Researcher: The target is the bacterial phosphocarrier protein HPr: MHKKTIMLNSDEGLHARPAAKFVQKANKYQSEIEIEFCGSRVNGKSIIGIMSLGAYPGENITIMANGVDEKKAVEDLINFLQSGYKEI

The starting minibinder is: LNLRELVRESRRRVRRAVRRGGPRLGSEVADILVEVMRRAYRRDPEWFNSGFVPGEADRELRDYLSRATAAQIDEFAMGLLEVFQDFANQ

Folding the sequences together gives this model.
Amino acid sequence: MHKKTIMLNSDEGLHARPAAKFVQKANKYQSEIEIEFCGSRVNGKSIIGIMSLGAYPGENITIMANGVDEKKAVEDLINFLQSGYKEI
Amino acid sequence: LNLRELVRESRRRVRRAVRRGGPRLGSEVADILVEVMRRAYRRDPEWFNSGFVPGEADRELRDYLSRATAAQIDEFAMGLLEVFQDFANQ
């Protein structure tokens, strides 16, 4: 398992379109992906889960991946989140 | 109704339900959103593969909406319908 905690630094957090893009990117990895926020843990490949978190800019979230590509998954998803949800 | 029209109609239905309120608001909105999700999944399952598994997504959605406030339900539903609108326009 690989994990990292980061602060959301975009204007929108994990809302609507950013959430959809995150989920689509997360689905490209074979690893299981989870997001933890304020004691809640959700499937990082579920748009319902991601949108239900309510994570706002300036708050910390933890990305966890478990699988053959766990390091790449965490690195790529962090880069996406820290890039202000820019498509890659 | 095609998917684009379904999304537009669903926005109106959610807005009316939120204005009405009541103890069934979460379940009413969940029913509306599930219909849109199933239609979108049927059109392109690969776009929604592990993120929108039918049955599992329904359970997640109803769980969240059963504990959300009216304001949270409105925001969540409008956001999710925005995603489906973008998909419908592709």

Modeller: All structures and binding effects here are computed predictions, not experimental findings.

Researcher: The first round mutates binder Phe76 to His and Asp86 to Gln. Phe76 rests against target Ile48 and Met51, and Asp86 forms a salt bridge with target Arg17. Which way does predicted affinity move?

Modeller: Sharply downward, with no reliable docked arrangement. Losing hydrophobic contact or charge pairing could be responsible, but this pair cannot tell us which.

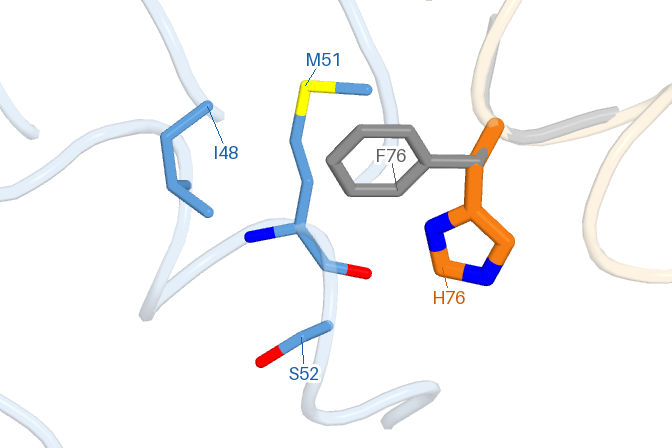
Phe76 to His overlaid on the earlier pose by target Ile48, Met51 and Ser52, with the old side chain gray, the new orange and target residues blue. In every panel, a dashed line is a polar contact in that particular model; only those that persist from model to model count as bonds in the text.

Researcher: Binder Gly79 grazes target Ala16 and Met51. How does Gly79 to Arg rank against the current lead, still the starting design?

Modeller: Below it in predicted binding. Arginine makes only glancing contacts, now including target His15, while binder Leu61 and Glu82 lose packing. Its bulk probably disturbs the fit.

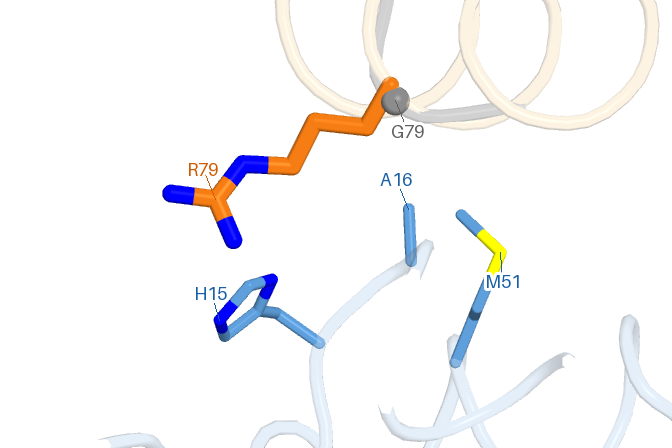
Gly79 to Arg beside target His15, Ala16 and Met51.

Researcher: Binder Tyr64 lies against target Ser52. What is the consequence of Tyr64 to Ala?

Modeller: Reduced predicted binding. Alanine seems too short, scarcely reaching Ser52, and binder Ser50 loses its hydrogen bond to target Asn27.

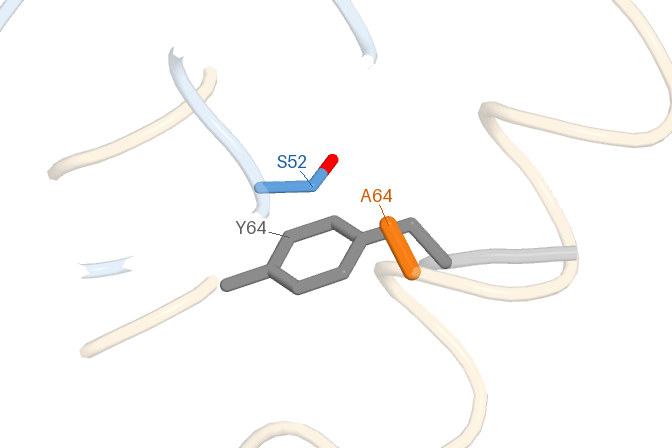
Tyr64 to Ala beside target Ser52.

Researcher: Binder Glu75 just brushes target His15. Where does affinity go with Glu75 to Asp?

Modeller: It is predicted to stay about level. Aspartate makes no lasting contact, but there was probably little to lose.

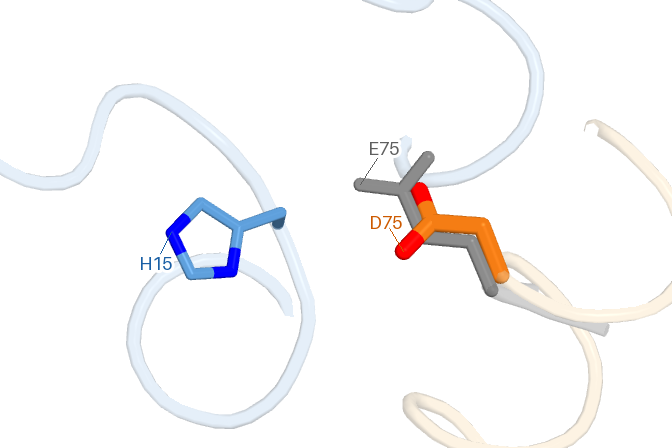
Glu75 to Asp near target His15.

Researcher: Phe52, in a binder loop, presses on target Ile47. How does Phe52 to Glu rank?

Modeller: Far below the current lead, with no dependable binding mode predicted. Burying a carboxylate against isoleucine would be costly, since it gives up water and gains no partner.

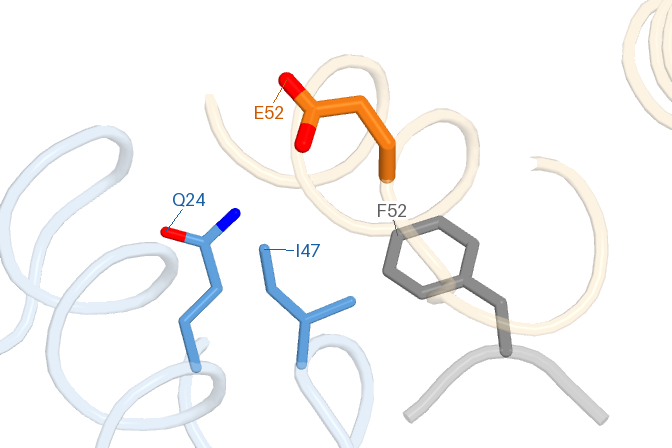
Phe52 to Glu overlaid on the earlier pose by target Gln24 and Ile47.

Researcher: Back at binder Tyr64, against target Ser52, what does Tyr64 to Val do?

Modeller: Predicted binding is essentially unaltered. Valine keeps the contact that alanine largely lost, suggesting that modest bulk suffices without an aromatic ring.

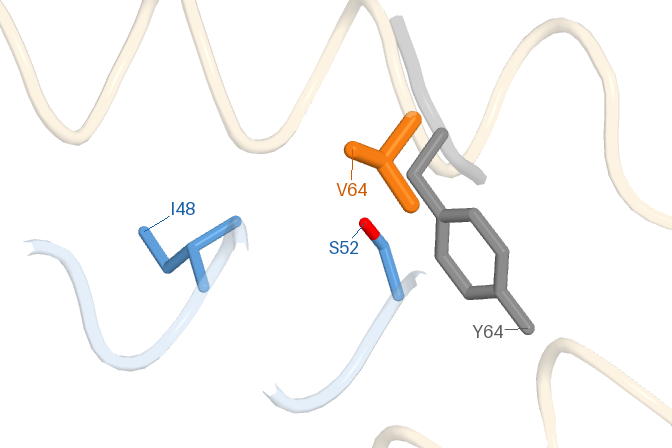
Tyr64 to Val near target Ile48 and Ser52.

Researcher: Binder Glu82 packs and forms a salt bridge with target Arg17. Does Glu82 to Asp move affinity?

Modeller: Not appreciably in the prediction. The shorter acid keeps both interactions, perhaps because arginine is flexible enough to adjust.

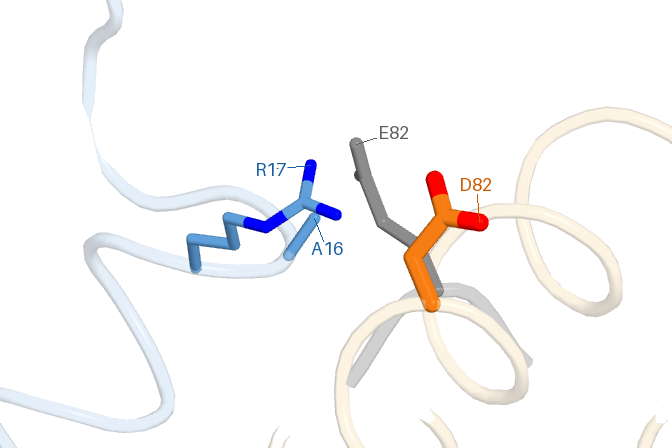
Glu82 to Asp near target Ala16 and Arg17.

Researcher: Binder Leu80 contacts target Met51. Where does Leu80 to Lys rank?

Modeller: Far below the current lead, and no convincing complex is predicted. Lysine likely brings an unpaired charge into a hydrophobic patch.

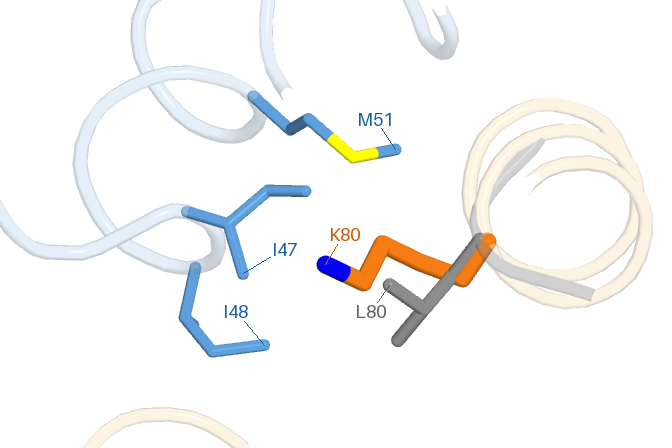
Leu80 to Lys overlaid on the earlier pose by target Ile47, Ile48 and Met51.

Researcher: Binder Gly51 shares a backbone hydrogen bond with target Lys45, and Phe52 touches target Ile47. What follows from Gly51 to Thr with Phe52 to Trp?

Modeller: Little change in predicted binding. Threonine hydrogen-bonds to target Gln24 and touches Ile47, while tryptophan spans target Ile47 and Ile48. The Lys45 bond disappears, so gains may offset losses. Nothing has been carried forward so far.

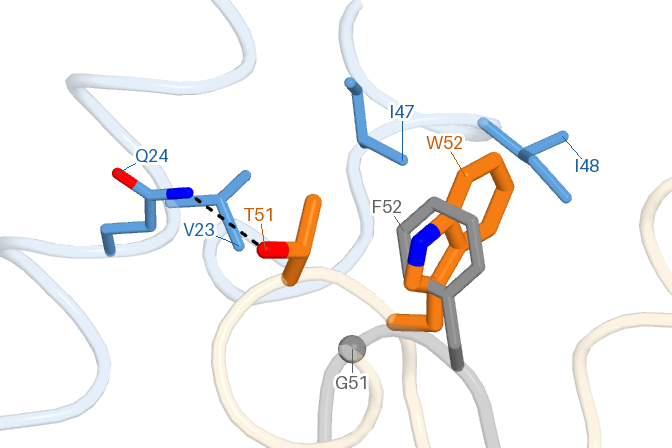
Gly51 to Thr and Phe52 to Trp, with the old binder overlaid on the new pose, by target Val23, Gln24, Ile47 and Ile48.

Researcher: Returning to binder Glu75, which skims target His15, which way does Glu75 to Phe take affinity?

Modeller: Upward in the prediction, making this the current lead. Phenylalanine packs against target His15 and Tyr56, and a hydrogen bond involving backbone forms with His15. It probably covers these rings better than either acid did.

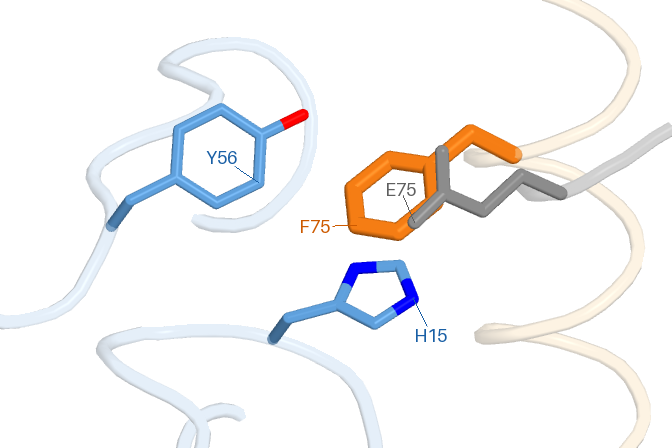
Glu75 to Phe beside target His15 and Tyr56.

Researcher: Binder Glu60 hydrogen-bonds to target Ser46 and the Gly49 backbone, and leans on target Ile48. How does Glu60 to Leu rank?

Modeller: Far below the current lead, without a trustworthy predicted pose. Leucine's side chain cannot accept hydrogen bonds, so a polar anchor is probably lost.

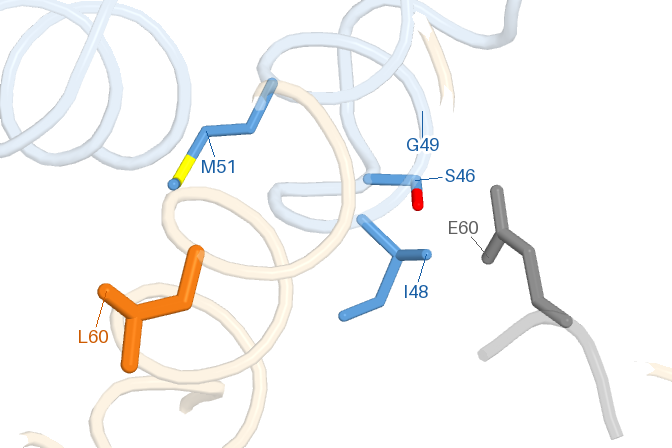
Glu60 to Leu overlaid on the earlier pose by target Ser46, Ile48, Gly49 and Met51.

Researcher: Binder Leu80 still meets target Met51. What is the effect of Leu80 to Met?

Modeller: Predicted binding is about the same, so leucine stays. Methionine touches both target Ile47 and Met51 and, unlike lysine, keeps the patch nonpolar, which likely explains the tolerance.

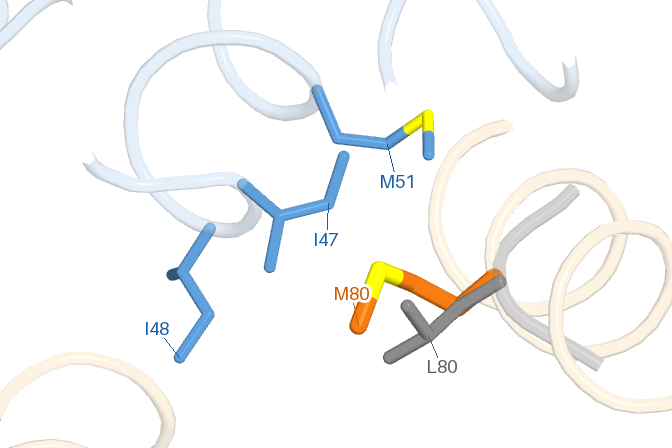
Leu80 to Met near target Ile47, Ile48 and Met51.

Researcher: Binder Asp58 has no stable target contact, and Glu82 pairs with target Arg17. Where does affinity go with Asp58 to Glu plus Glu82 to Leu?

Modeller: Upward, by the prediction, and both mutations join the current lead. Glu58 stays out of contact, and Leu82 packs against Arg17 without a salt bridge. Binder Gly51, Phe52 and Val53 gain contacts with target Ile47, Ile48 and Ser46 respectively. A snugger fit may explain the gain, but neither mutation can be credited alone.

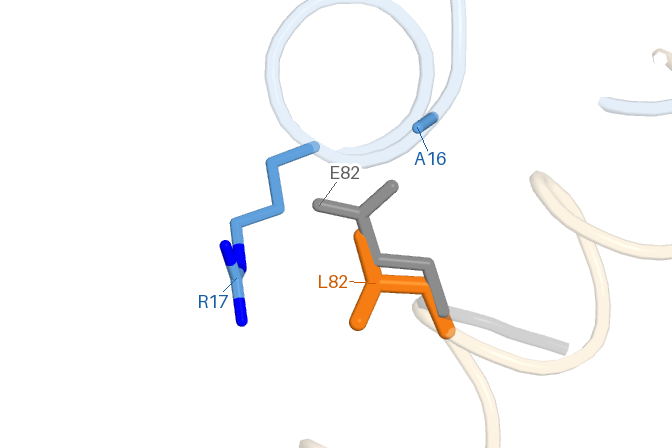
Glu82 to Leu near target Ala16 and Arg17.

Researcher: Binder Phe75 packs and hydrogen-bonds with target His15. How does Phe75 to Thr rank?

Modeller: Far below the current lead in predicted binding. Threonine loses hold of His15, and binder Gly51 and Phe52 release target Ile47. Its short side chain apparently cannot support this edge, loosening the wider interface.

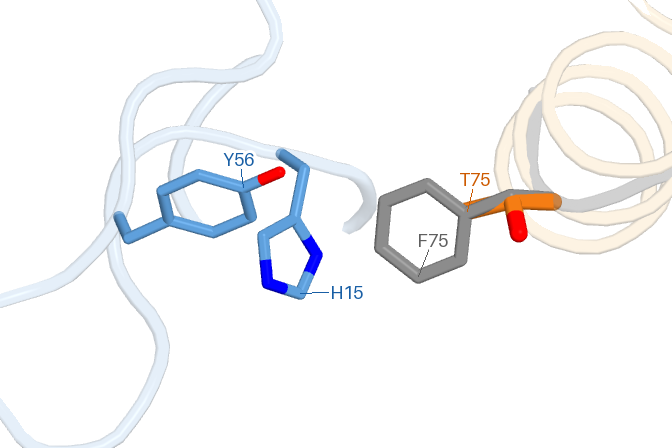
Phe75 to Thr near target His15 and Tyr56.

Researcher: Binder Gly51 now has a backbone hydrogen bond with target Ile47. What does Gly51 to Leu do?

Modeller: It enhances predicted binding and becomes the current lead. Leucine keeps that bond and nestles among target Ala20, Val23, Gln24 and Ile47, probably filling a mostly nonpolar hollow that glycine left empty. Binder Ser50 also gains a hydrogen bond to Gln24.

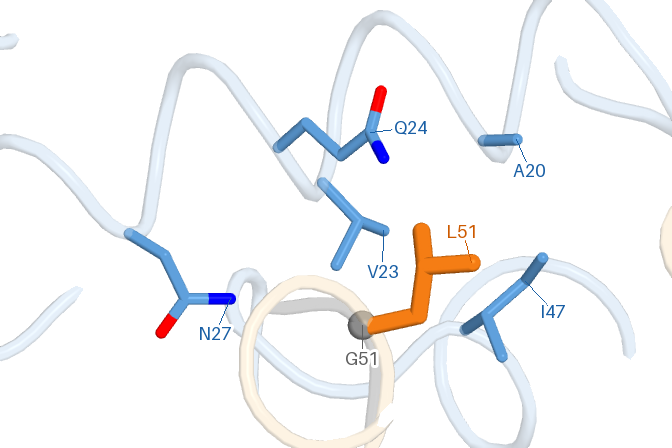
Gly51 to Leu among target Ala20, Val23, Gln24, Asn27 and Ile47.

Researcher: Binder Phe75 sits on target His15, and Phe76 on target Ile48 and Met51. Which way does affinity move with Phe75 to Leu plus Phe76 to His?

Modeller: It is predicted to stay roughly put, so neither is kept. Leucine still covers His15, though the hydrogen bond goes. Histidine retains Phe76's contacts, adds target Ser52 and hydrogen-bonds to the Ile48 backbone. His76 is therefore tolerable here, although the different background prevents pinning the first round's loss on Asp86 to Gln.

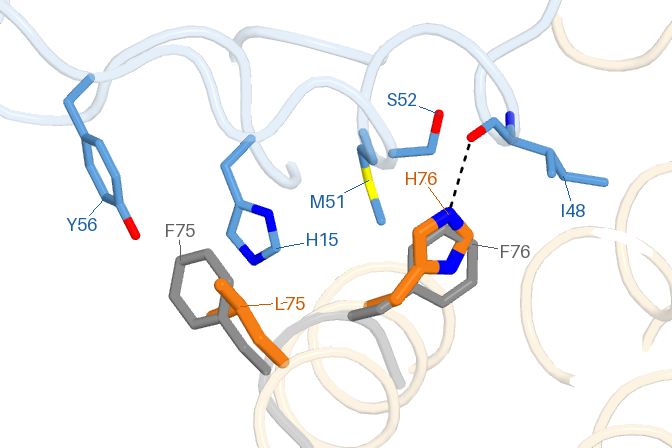
Phe75 to Leu and Phe76 to His near target His15, Ile48, Met51, Ser52 and Tyr56.

Researcher: With binder Phe75 still on target His15, how does Phe75 to Arg rank?

Modeller: About level in predicted binding, so phenylalanine remains. Arginine keeps the hydrogen bond and lies against target His15 and Tyr56. Covering His15 seems to matter more than being aromatic.

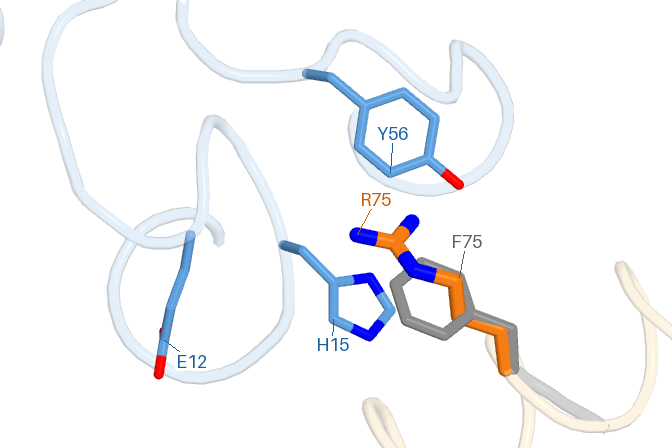
Phe75 to Arg near target Glu12, His15 and Tyr56.

Researcher: Binder Leu51 touches target Ala20, Val23, Gln24 and Ile47, while Phe75 covers target His15. What comes of Leu51 to Gly with Phe75 to Arg?

Modeller: Reduced predicted binding. Glycine keeps only the backbone bond to Ile47, while arginine adds a hydrogen bond to His15. Since Phe75 to Arg alone was neutral, emptying the hollow is the likely cause.

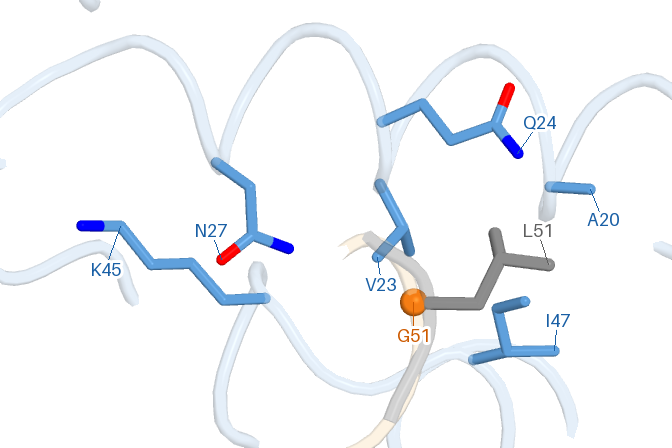
Leu51 to Gly near target Ala20, Val23, Gln24, Asn27, Lys45 and Ile47.

Researcher: Binder Glu60 hydrogen-bonds to target Ser46 and touches Ile48, while binder Gly79 skims target His15, Ala16 and Met51. Where does affinity go with Glu60 to Asn plus Gly79 to Phe?

Modeller: Steeply downward in the prediction. Asparagine loses the Ser46 bond and hardly reaches Ile48. Phenylalanine presses on all three neighbours, but binder Val83 loses target Ala16 and Ile47. A missing anchor, crowding or both could be responsible.

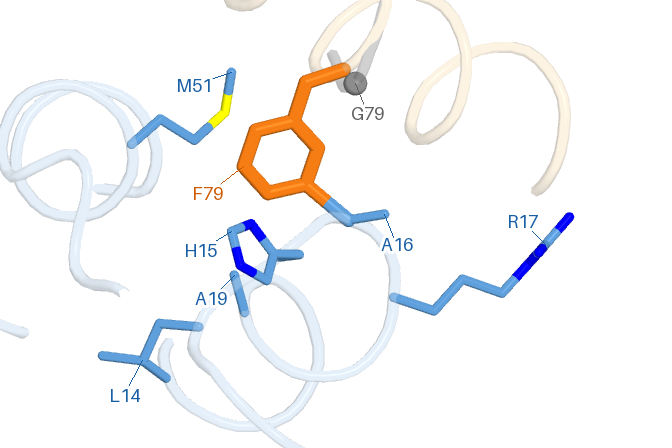
Gly79 to Phe near target His15, Ala16, Arg17 and Met51.

Researcher: Which design is best overall?

Modeller: The one combining Gly51 to Leu, Asp58 to Glu, Glu75 to Phe and Glu82 to Leu. It has a confidently modelled interface and is predicted to bind far better than the start.

Its sequence is: LNLRELVRESRRRVRRAVRRGGPRLGSEVADILVEVMRRAYRRDPEWFNSLFVPGEAERELRDYLSRATAAQIDFFAMGLLLVFQDFANQ

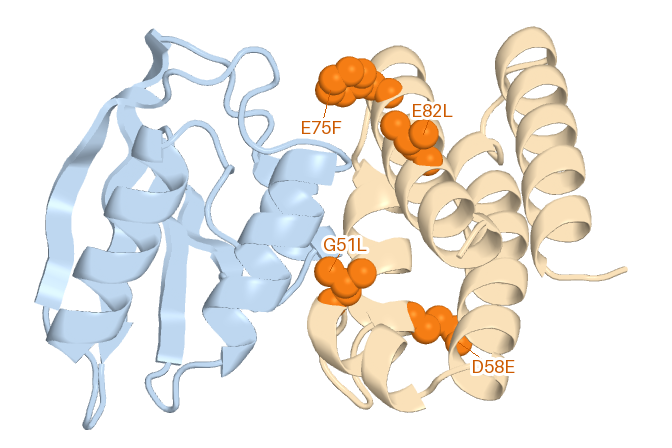
The final complex, with the target pale blue, the binder pale orange and side chains changed from the start as orange spheres.

Researcher: What does this target want from a binder?

Modeller: The predictions favor hydrophobic coverage of target Ala20, Val23, Ile47, Ile48 and Met51, supplied by binder Leu51, Phe52, Phe76, Leu80 and Val83. Methionine also serves at 80, and tryptophan at 52 and histidine at 76 are tolerated in the combinations tried.

Around that core, they favor binder Glu60 hydrogen-bonding to target Ser46, and a side chain at 75 that covers target His15, such as phenylalanine or arginine. Binder position 64 needs enough bulk to reach target Ser52, and valine suffices. At target Arg17, binder Asp86 keeps a salt bridge while position 82 can be leucine.

The predictions argue against charges like Glu52 or Lys80 in the binder's hydrophobic face, losing Glu60's hydrogen bonding, shrinking positions 51, 64 or 75 too far, and probably any large replacement for Gly79.